The target was a NIPSNAP domain-containing protein from a Marinimicrobia bacterium, with the sequence: MRSIKRIGFIFLLFATYSQAQIMVVSQNKVVFHKMKEYHELMEKHWNPIFDKLVDEGKLDEVGTLSHAWGDEWNIAGYYKAKDLASFEKAWNEGYEKFAEKTPLNVRNKITSMIMEHKDSIYQLKHSHSRK

The starting design was a 69-residue minibinder with the sequence: SQLPIYLTLKREEDGNYTFTIDHTNDPALLVALDVGYFMVSKRFGDGFDEESKRRLRAAYDAARAKMLQ

Backbone model:
């Protein structure tokens, strides 16, 4: 008689990991003298679309960081989602809207300001916020 | 926080792109690899020439093969 407990334990660990809230961080090295223009283009073309996804409950939170003091990784965007599958679906929807509404030359201008880019996926282990 | 996988894209001075994927050899990371590949391809892919597309796919294939060992 096989031990069903071992199979159930492995599946439970995998399912628990898959259900954890995540944060995706997109970090950029933006050409220094282009930082203001980068923020303006993202505020106009990107941010309203992703803000709406949060308002619709498809993402838990989005935000933009611009370093005041730090290294060459001077601009970041972040996304909180309930899991990786919901993040992927929401981000794809957001990007498709961005591509539909934003001319190709503007989209290429935005990416041309980025010298280096890194995406990281974090499992959110702890957070605490003031009410 | 420890990151088991991330993808880095760098624009070189000649306008070409290079790609690095840092990962552990764990098949459970294949979903994260696919998400990262998808994001980079969507966000930057319209600006890639054929060589850059080939480099990205080669980096993805190599990482995937190692994760499946």
């Amino acid at each position: 008689m096989r031990s069903i407990k071992r199979i159930g334990f492995i599946f439970l660990l995998f399912a628990t990991y898959s259900q954890a809230q995540i944060m995706v961080v997109s970090q950029n090295k933006v050409v220094f003298h282009k930082m203001k223009e980068y923020h303006e283009l993202m505020e106009k073309h990107w941010n309203p679309i992703f803000d709406k996804l949060v308002d619709e409950g498809k993402l838990d939170e989005v935000g933009t960081l611009s370093h005041a003091w730090g290294d060459e990784w001077n601009i970041a965007g972040y996304y909180k989602a309930k899991d990786l599958a919901s993040f992927e679906k929401a981000w794809n929807e957001g990007y498709e809207k961005f591509a539909e509404k934003t001319p190709l030359n503007v989209r290429n201008k935005i990416t041309s300001m980025i010298m280096e880019h890194k995406d990281s996926i974090y499992q959110l282990k702890h957070s605490h916020s003031r009410k | 926080s420890q990151l088991p996988i991330y993808l880095t894209l760098k624009r070189e001075e000649d306008g070409n792109y290079t790609f690095t994927i840092d990962h552990t050899n764990d098949p459970a990371l294949l979903v994260a690899l696919d998400v990262g590949y998808f994001m980079v391809s969507k966000r930057f892919g319209d600006g890639f020439d054929e060589e850059s597309k080939r480099r990205l796919r080669a980096a993805y294939d190599a990482a995937r093969a190692k994760m499946l060992q």

The site had two parts. The binder's first strand paired, backbone to backbone, with the target strand carrying Met115, His117 and Asp119. Beside it, the binder's first helix lay against a largely hydrophobic target surface that included Val24, Leu84, Phe87, Trp91 and Ile121. All structures and binding effects described here were predicted computationally, and none is an experimental observation. Each design was ranked against the parent sequence, the best variant up to that point.

The first design, Leu7Ile, altered a binder strand residue that shared a backbone hydrogen bond with target Asp119. The edit was predicted to be tolerated, with no gain, and was not kept. Isoleucine made the same bond, as might be expected of an interaction that does not involve the side chain.

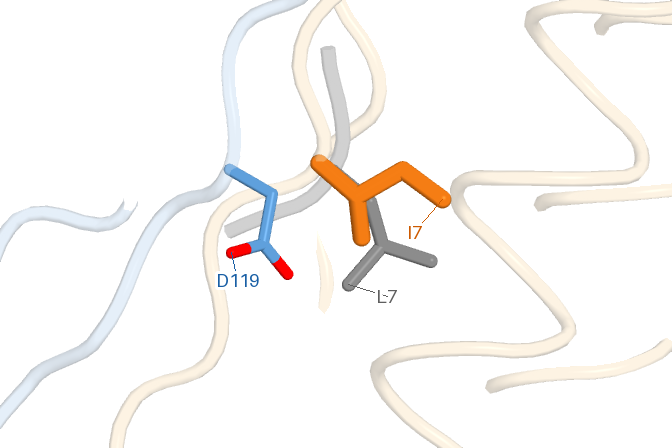
Leu7Ile is shown beside target Asp119, with the old side chain in gray, the new one in orange and the target in blue. Dashes in these pictures mark polar contacts in a single prediction; the description keeps to bonds found in a majority of the models.

Leu9Met replaced a leucine whose backbone paired with target His117. Predicted binding was essentially unchanged, and the parent sequence stood. Methionine preserved the pairing and also rested against His117, a contact that apparently added little.

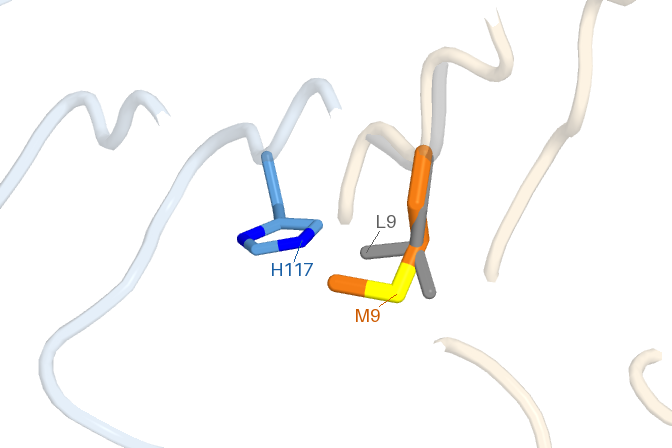
Leu9Met is shown with target His117.

In the binder helix, Phe38Met removed a ring that lay against target Trp91 and Asn92. This was predicted to strengthen binding, and the design became the parent sequence. Met38 touched only Trp91, while binder Lys42 gained a hydrogen bond to target Asn92 and binder Arg11 gained one to the backbone of target Ser112. A slimmer, flexible side chain may have covered the tryptophan while leaving the asparagine accessible to the lysine.

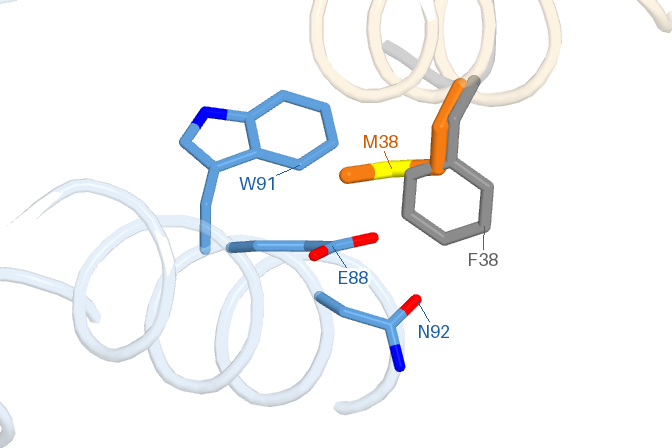
Phe38Met is shown with target Glu88, Trp91 and Asn92.

Met39Phe changed the neighbouring residue, which sat among target Val24, Phe87, Trp91 and Asp119. The edit was predicted to be severely damaging and was discarded. No reliable bound arrangement emerged, so the new contacts were unknown. Possibly a rigid ring could not fit a space to which methionine could adapt.

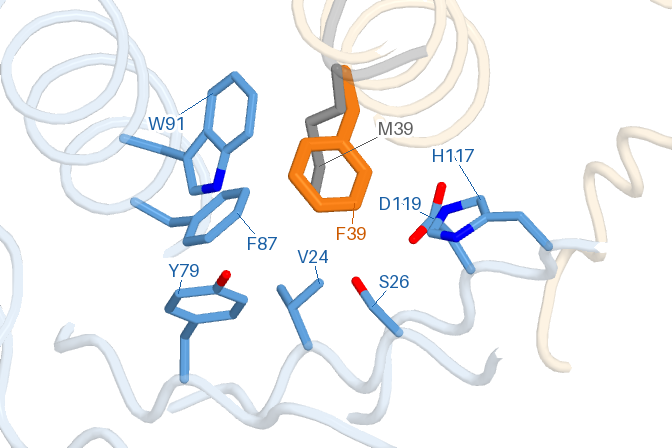
Met39Phe is shown among target residues including Val24, Phe87, Trp91 and Asp119.

Arg11Met replaced a strand residue that paired with target Met115, touched Ser112 and hydrogen-bonded to the backbone of Ser112 and Ile114. The prediction was neutral, and arginine stayed. Methionine retained only the pairing with Met115, suggesting that the arginine's additional contacts were dispensable.

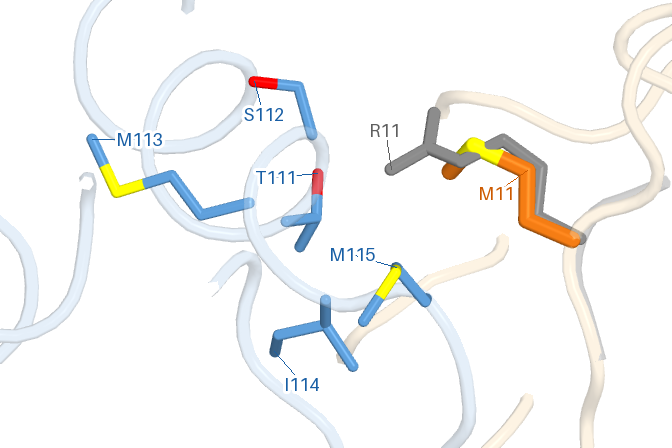
Arg11Met is shown with target residues Thr111 to Met115.

Gln2Ser shortened a loop residue near the binder's amino terminus that had no persistent contact with the target. It made no appreciable difference to predicted binding and was not adopted. Serine likewise found no steady partner, and new contacts elsewhere, from binder Leu3 to target Tyr122 and binder Ala28 to target Leu13, brought no evident benefit.

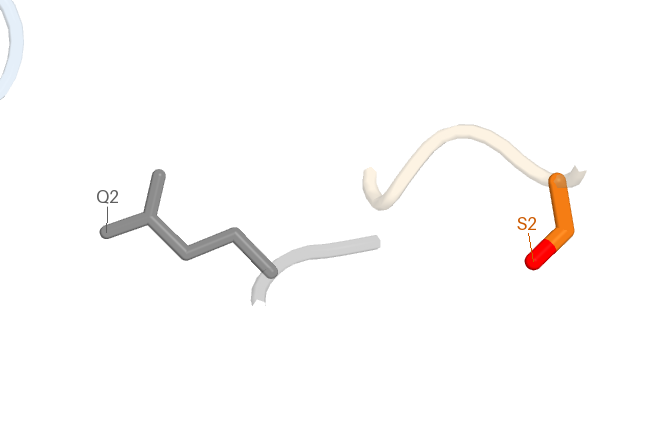
Gln2Ser is shown with the old binder laid onto the new pose and no target residue close enough to draw.

Lys42His altered a helix residue that touched target Trp91 and Tyr95, hydrogen-bonded to Asn92, made a backbone hydrogen bond to Tyr95 and formed a salt bridge with Glu96. Histidine was predicted to be tolerated, without displacing the parent sequence. It kept the Tyr95 interactions and hydrogen-bonded to Trp91, while binder Met38 reached target Glu88 and binder Arg43 reached target Trp91. These gains may have offset the lost links to Asn92 and Glu96.

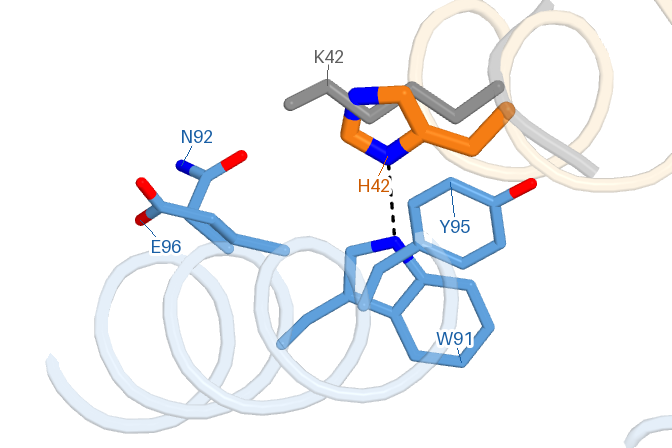
Lys42His is shown with target Trp91, Asn92, Tyr95 and Glu96.

Lys10Trp put a large aromatic group at a strand position that touched target Glu116. Binding was predicted to remain much the same, so lysine was retained. Tryptophan also lay against Glu116, suggesting that a positive charge was not required. Binder Arg11 lost its hydrogen bonds to target Ser112 and Ile114, again at no apparent cost.

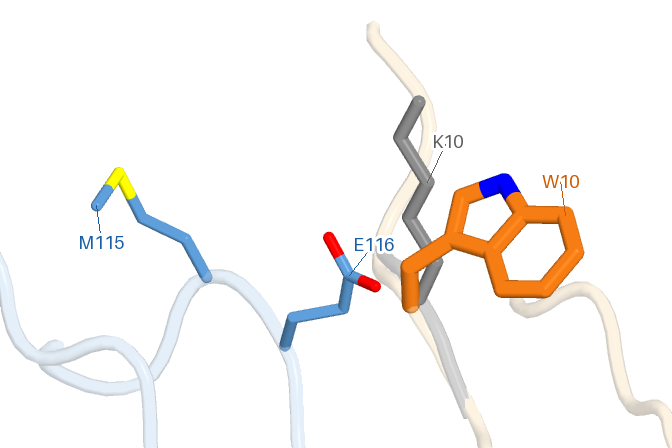
Lys10Trp is shown with target Met115 and Glu116.

Val40Tyr enlarged a helix residue that only grazed target Asp119. The edit was predicted to weaken binding greatly and was rejected. Tyrosine lay against target His117 and Asp119 and hydrogen-bonded to the latter. However, among other shifts, binder Met39 lost contact with target Val24, and binder Leu9 no longer rested on His117. The bulky ring may have made its own contacts at the expense of the helix's overall fit.

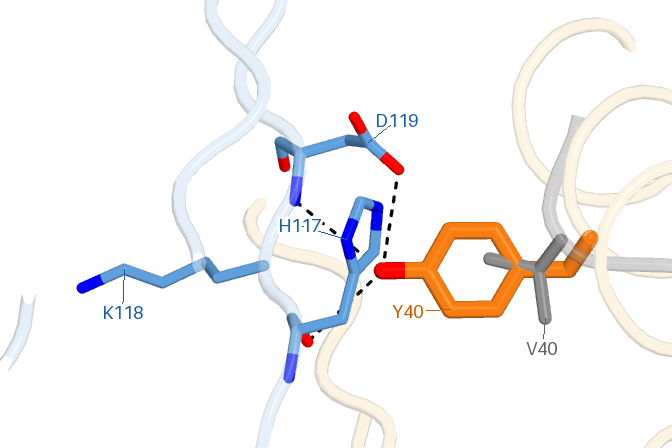
Val40Tyr is shown with target His117, Lys118 and Asp119.

Tyr6Ser removed a ring from the binder strand where it met target Lys118 and Ser120. This edit was predicted to be highly advantageous, and it joined Phe38Met in the parent sequence. Serine kept both contacts, while binder Ile5, Thr8 and Ala28 gained contacts with target Ile121, Lys118 and Leu13, respectively. The smaller side chain plausibly allowed the paired strands to settle together more closely.

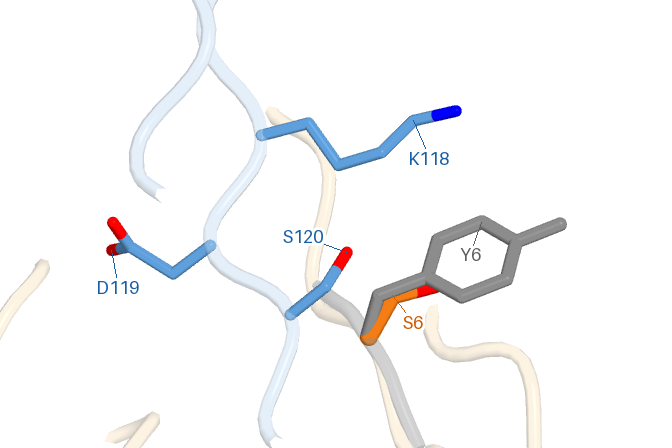
Tyr6Ser is shown with target Lys118, Asp119 and Ser120.

Met38Tyr returned a ring to the helix position where methionine lay on target Trp91. It was predicted to be damaging, and methionine remained. The tyrosine touched Trp91 and Asn92 and hydrogen-bonded to Asn92, while binder Lys42 lost its own bond to that residue and binder Ala28 left target Leu13. Both rings tried here thus reached Asn92 and ranked below methionine, perhaps because they crowded this polar spot.

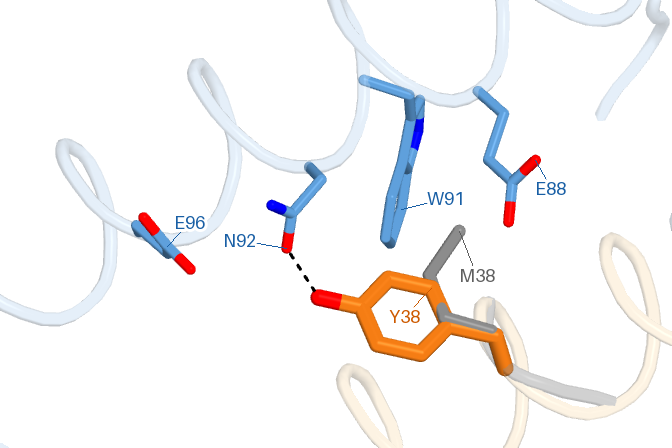
Met38Tyr is shown with target Glu88, Trp91, Asn92 and Glu96.

Leu9Ala trimmed a strand residue that, in the current parent sequence, both paired with target His117 and rested against it. The truncation was predicted to be tolerated but was not carried forward. The backbone bond survived without the side-chain contact, and binder Arg43 now touched His117, possibly in compensation. Binder Ala28 and Val31 lost contact with target Leu13 and Phe14, respectively.

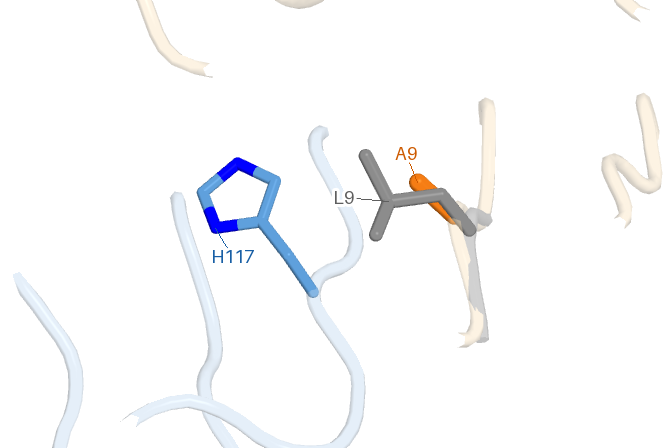
Leu9Ala is shown with target His117.

Gly36Leu added a side chain at a helix position with no stable target contact. Binding was predicted to strengthen, and the edit entered the parent sequence. Leucine reached target Asp119 and Ile121, although the contact between binder Ala28 and target Leu13 disappeared. It probably filled vacant space at the interface, and replacing the flexible glycine may also have steadied the helix.

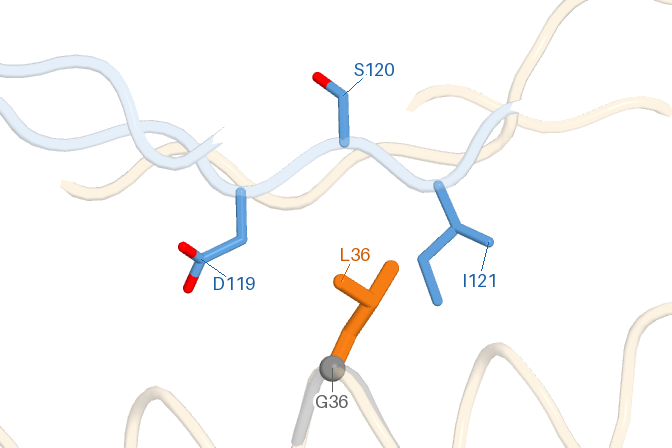
Gly36Leu is shown with target Asp119, Ser120 and Ile121.

Ile5His changed a strand residue that met target Ile121 through both a backbone hydrogen bond and side-chain packing. This was predicted to weaken binding, so isoleucine was kept. Histidine preserved only the backbone bond, its more polar ring presumably being a poorer partner for the aliphatic Ile121.

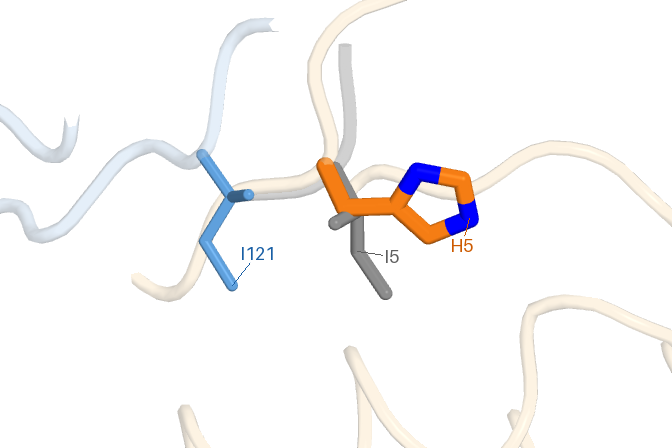
Ile5His is shown with target Ile121.

Arg43Asn shortened a binder helix residue that hydrogen-bonded to the target's Tyr38. The predicted effect was negligible, and the parent sequence was unchanged. Asparagine gave up that bond and lay against target Trp91, so either the bond mattered little or the new contact made up for it.

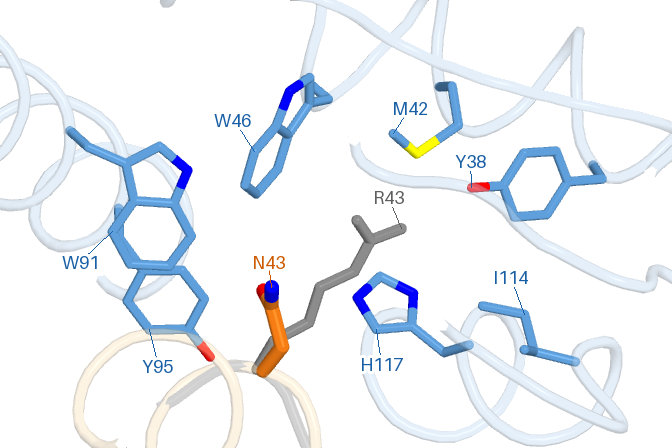
Arg43Asn is shown among target residues including Tyr38, Trp91, Tyr95 and His117.

Leu9Ala was then applied to the parent sequence containing Leu36, in which binder Leu9 still paired with and leaned on target His117. Once more it was predicted to be tolerated and was not adopted. Alanine kept the backbone bond, and binder Arg43 again picked up His117. Together with Leu9Met, this suggested that the position contributed mainly through its backbone.

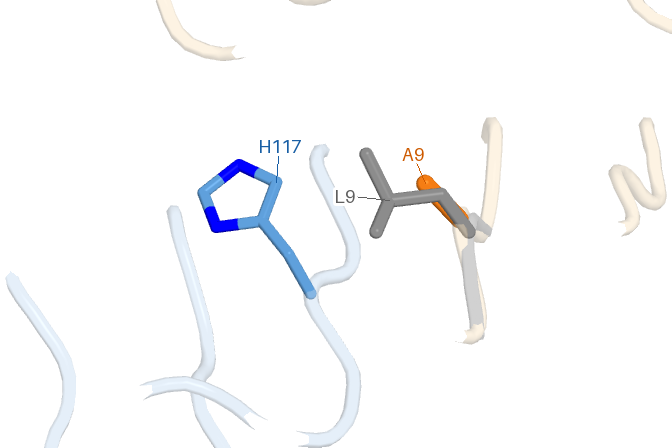
Leu9Ala, in the Leu36 background, is shown with target His117.

The best design combined Tyr6Ser, Gly36Leu and Phe38Met, ranked far above the start and had a confidently predicted interface. Its sequence was: SQLPISLTLKREEDGNYTFTIDHTNDPALLVALDVLYMMVSKRFGDGFDEESKRRLRAAYDAARAKMLQ

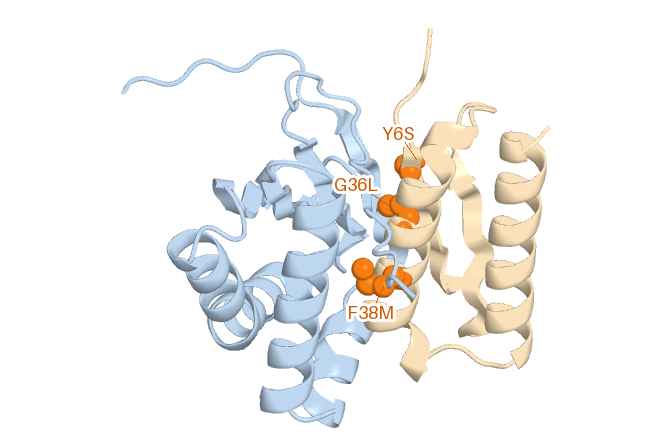
The final complex is shown with the target in pale blue, the binder in pale orange and the side chains that differ from the start as orange spheres.

Overall, the predictions favoured a binder strand paired along target Met115 to Ile121, with an aliphatic residue at binder position 5 against Ile121 and a small one, serine, at position 6 beside target Lys118 and Ser120. Binder positions 7, 9 and 11 accepted the substitutions tried while keeping their backbone bonds. Positions 10, 42 and 43 could each give up a positively charged side chain.

In the binder helix, the predictions favoured hydrophobic side chains without rings: leucine at 36 against target Asp119 and Ile121, methionine at 38 on target Trp91, and methionine at 39 among target Val24, Phe87 and Trp91. Binder Val31, Val35 and Phe44 also lined the interface but were never varied. The choices predicted to be worth avoiding were histidine at 5 and the bulky aromatic residues tried at 6, 38, 39 and 40, even where a ring brought a hydrogen bond of its own.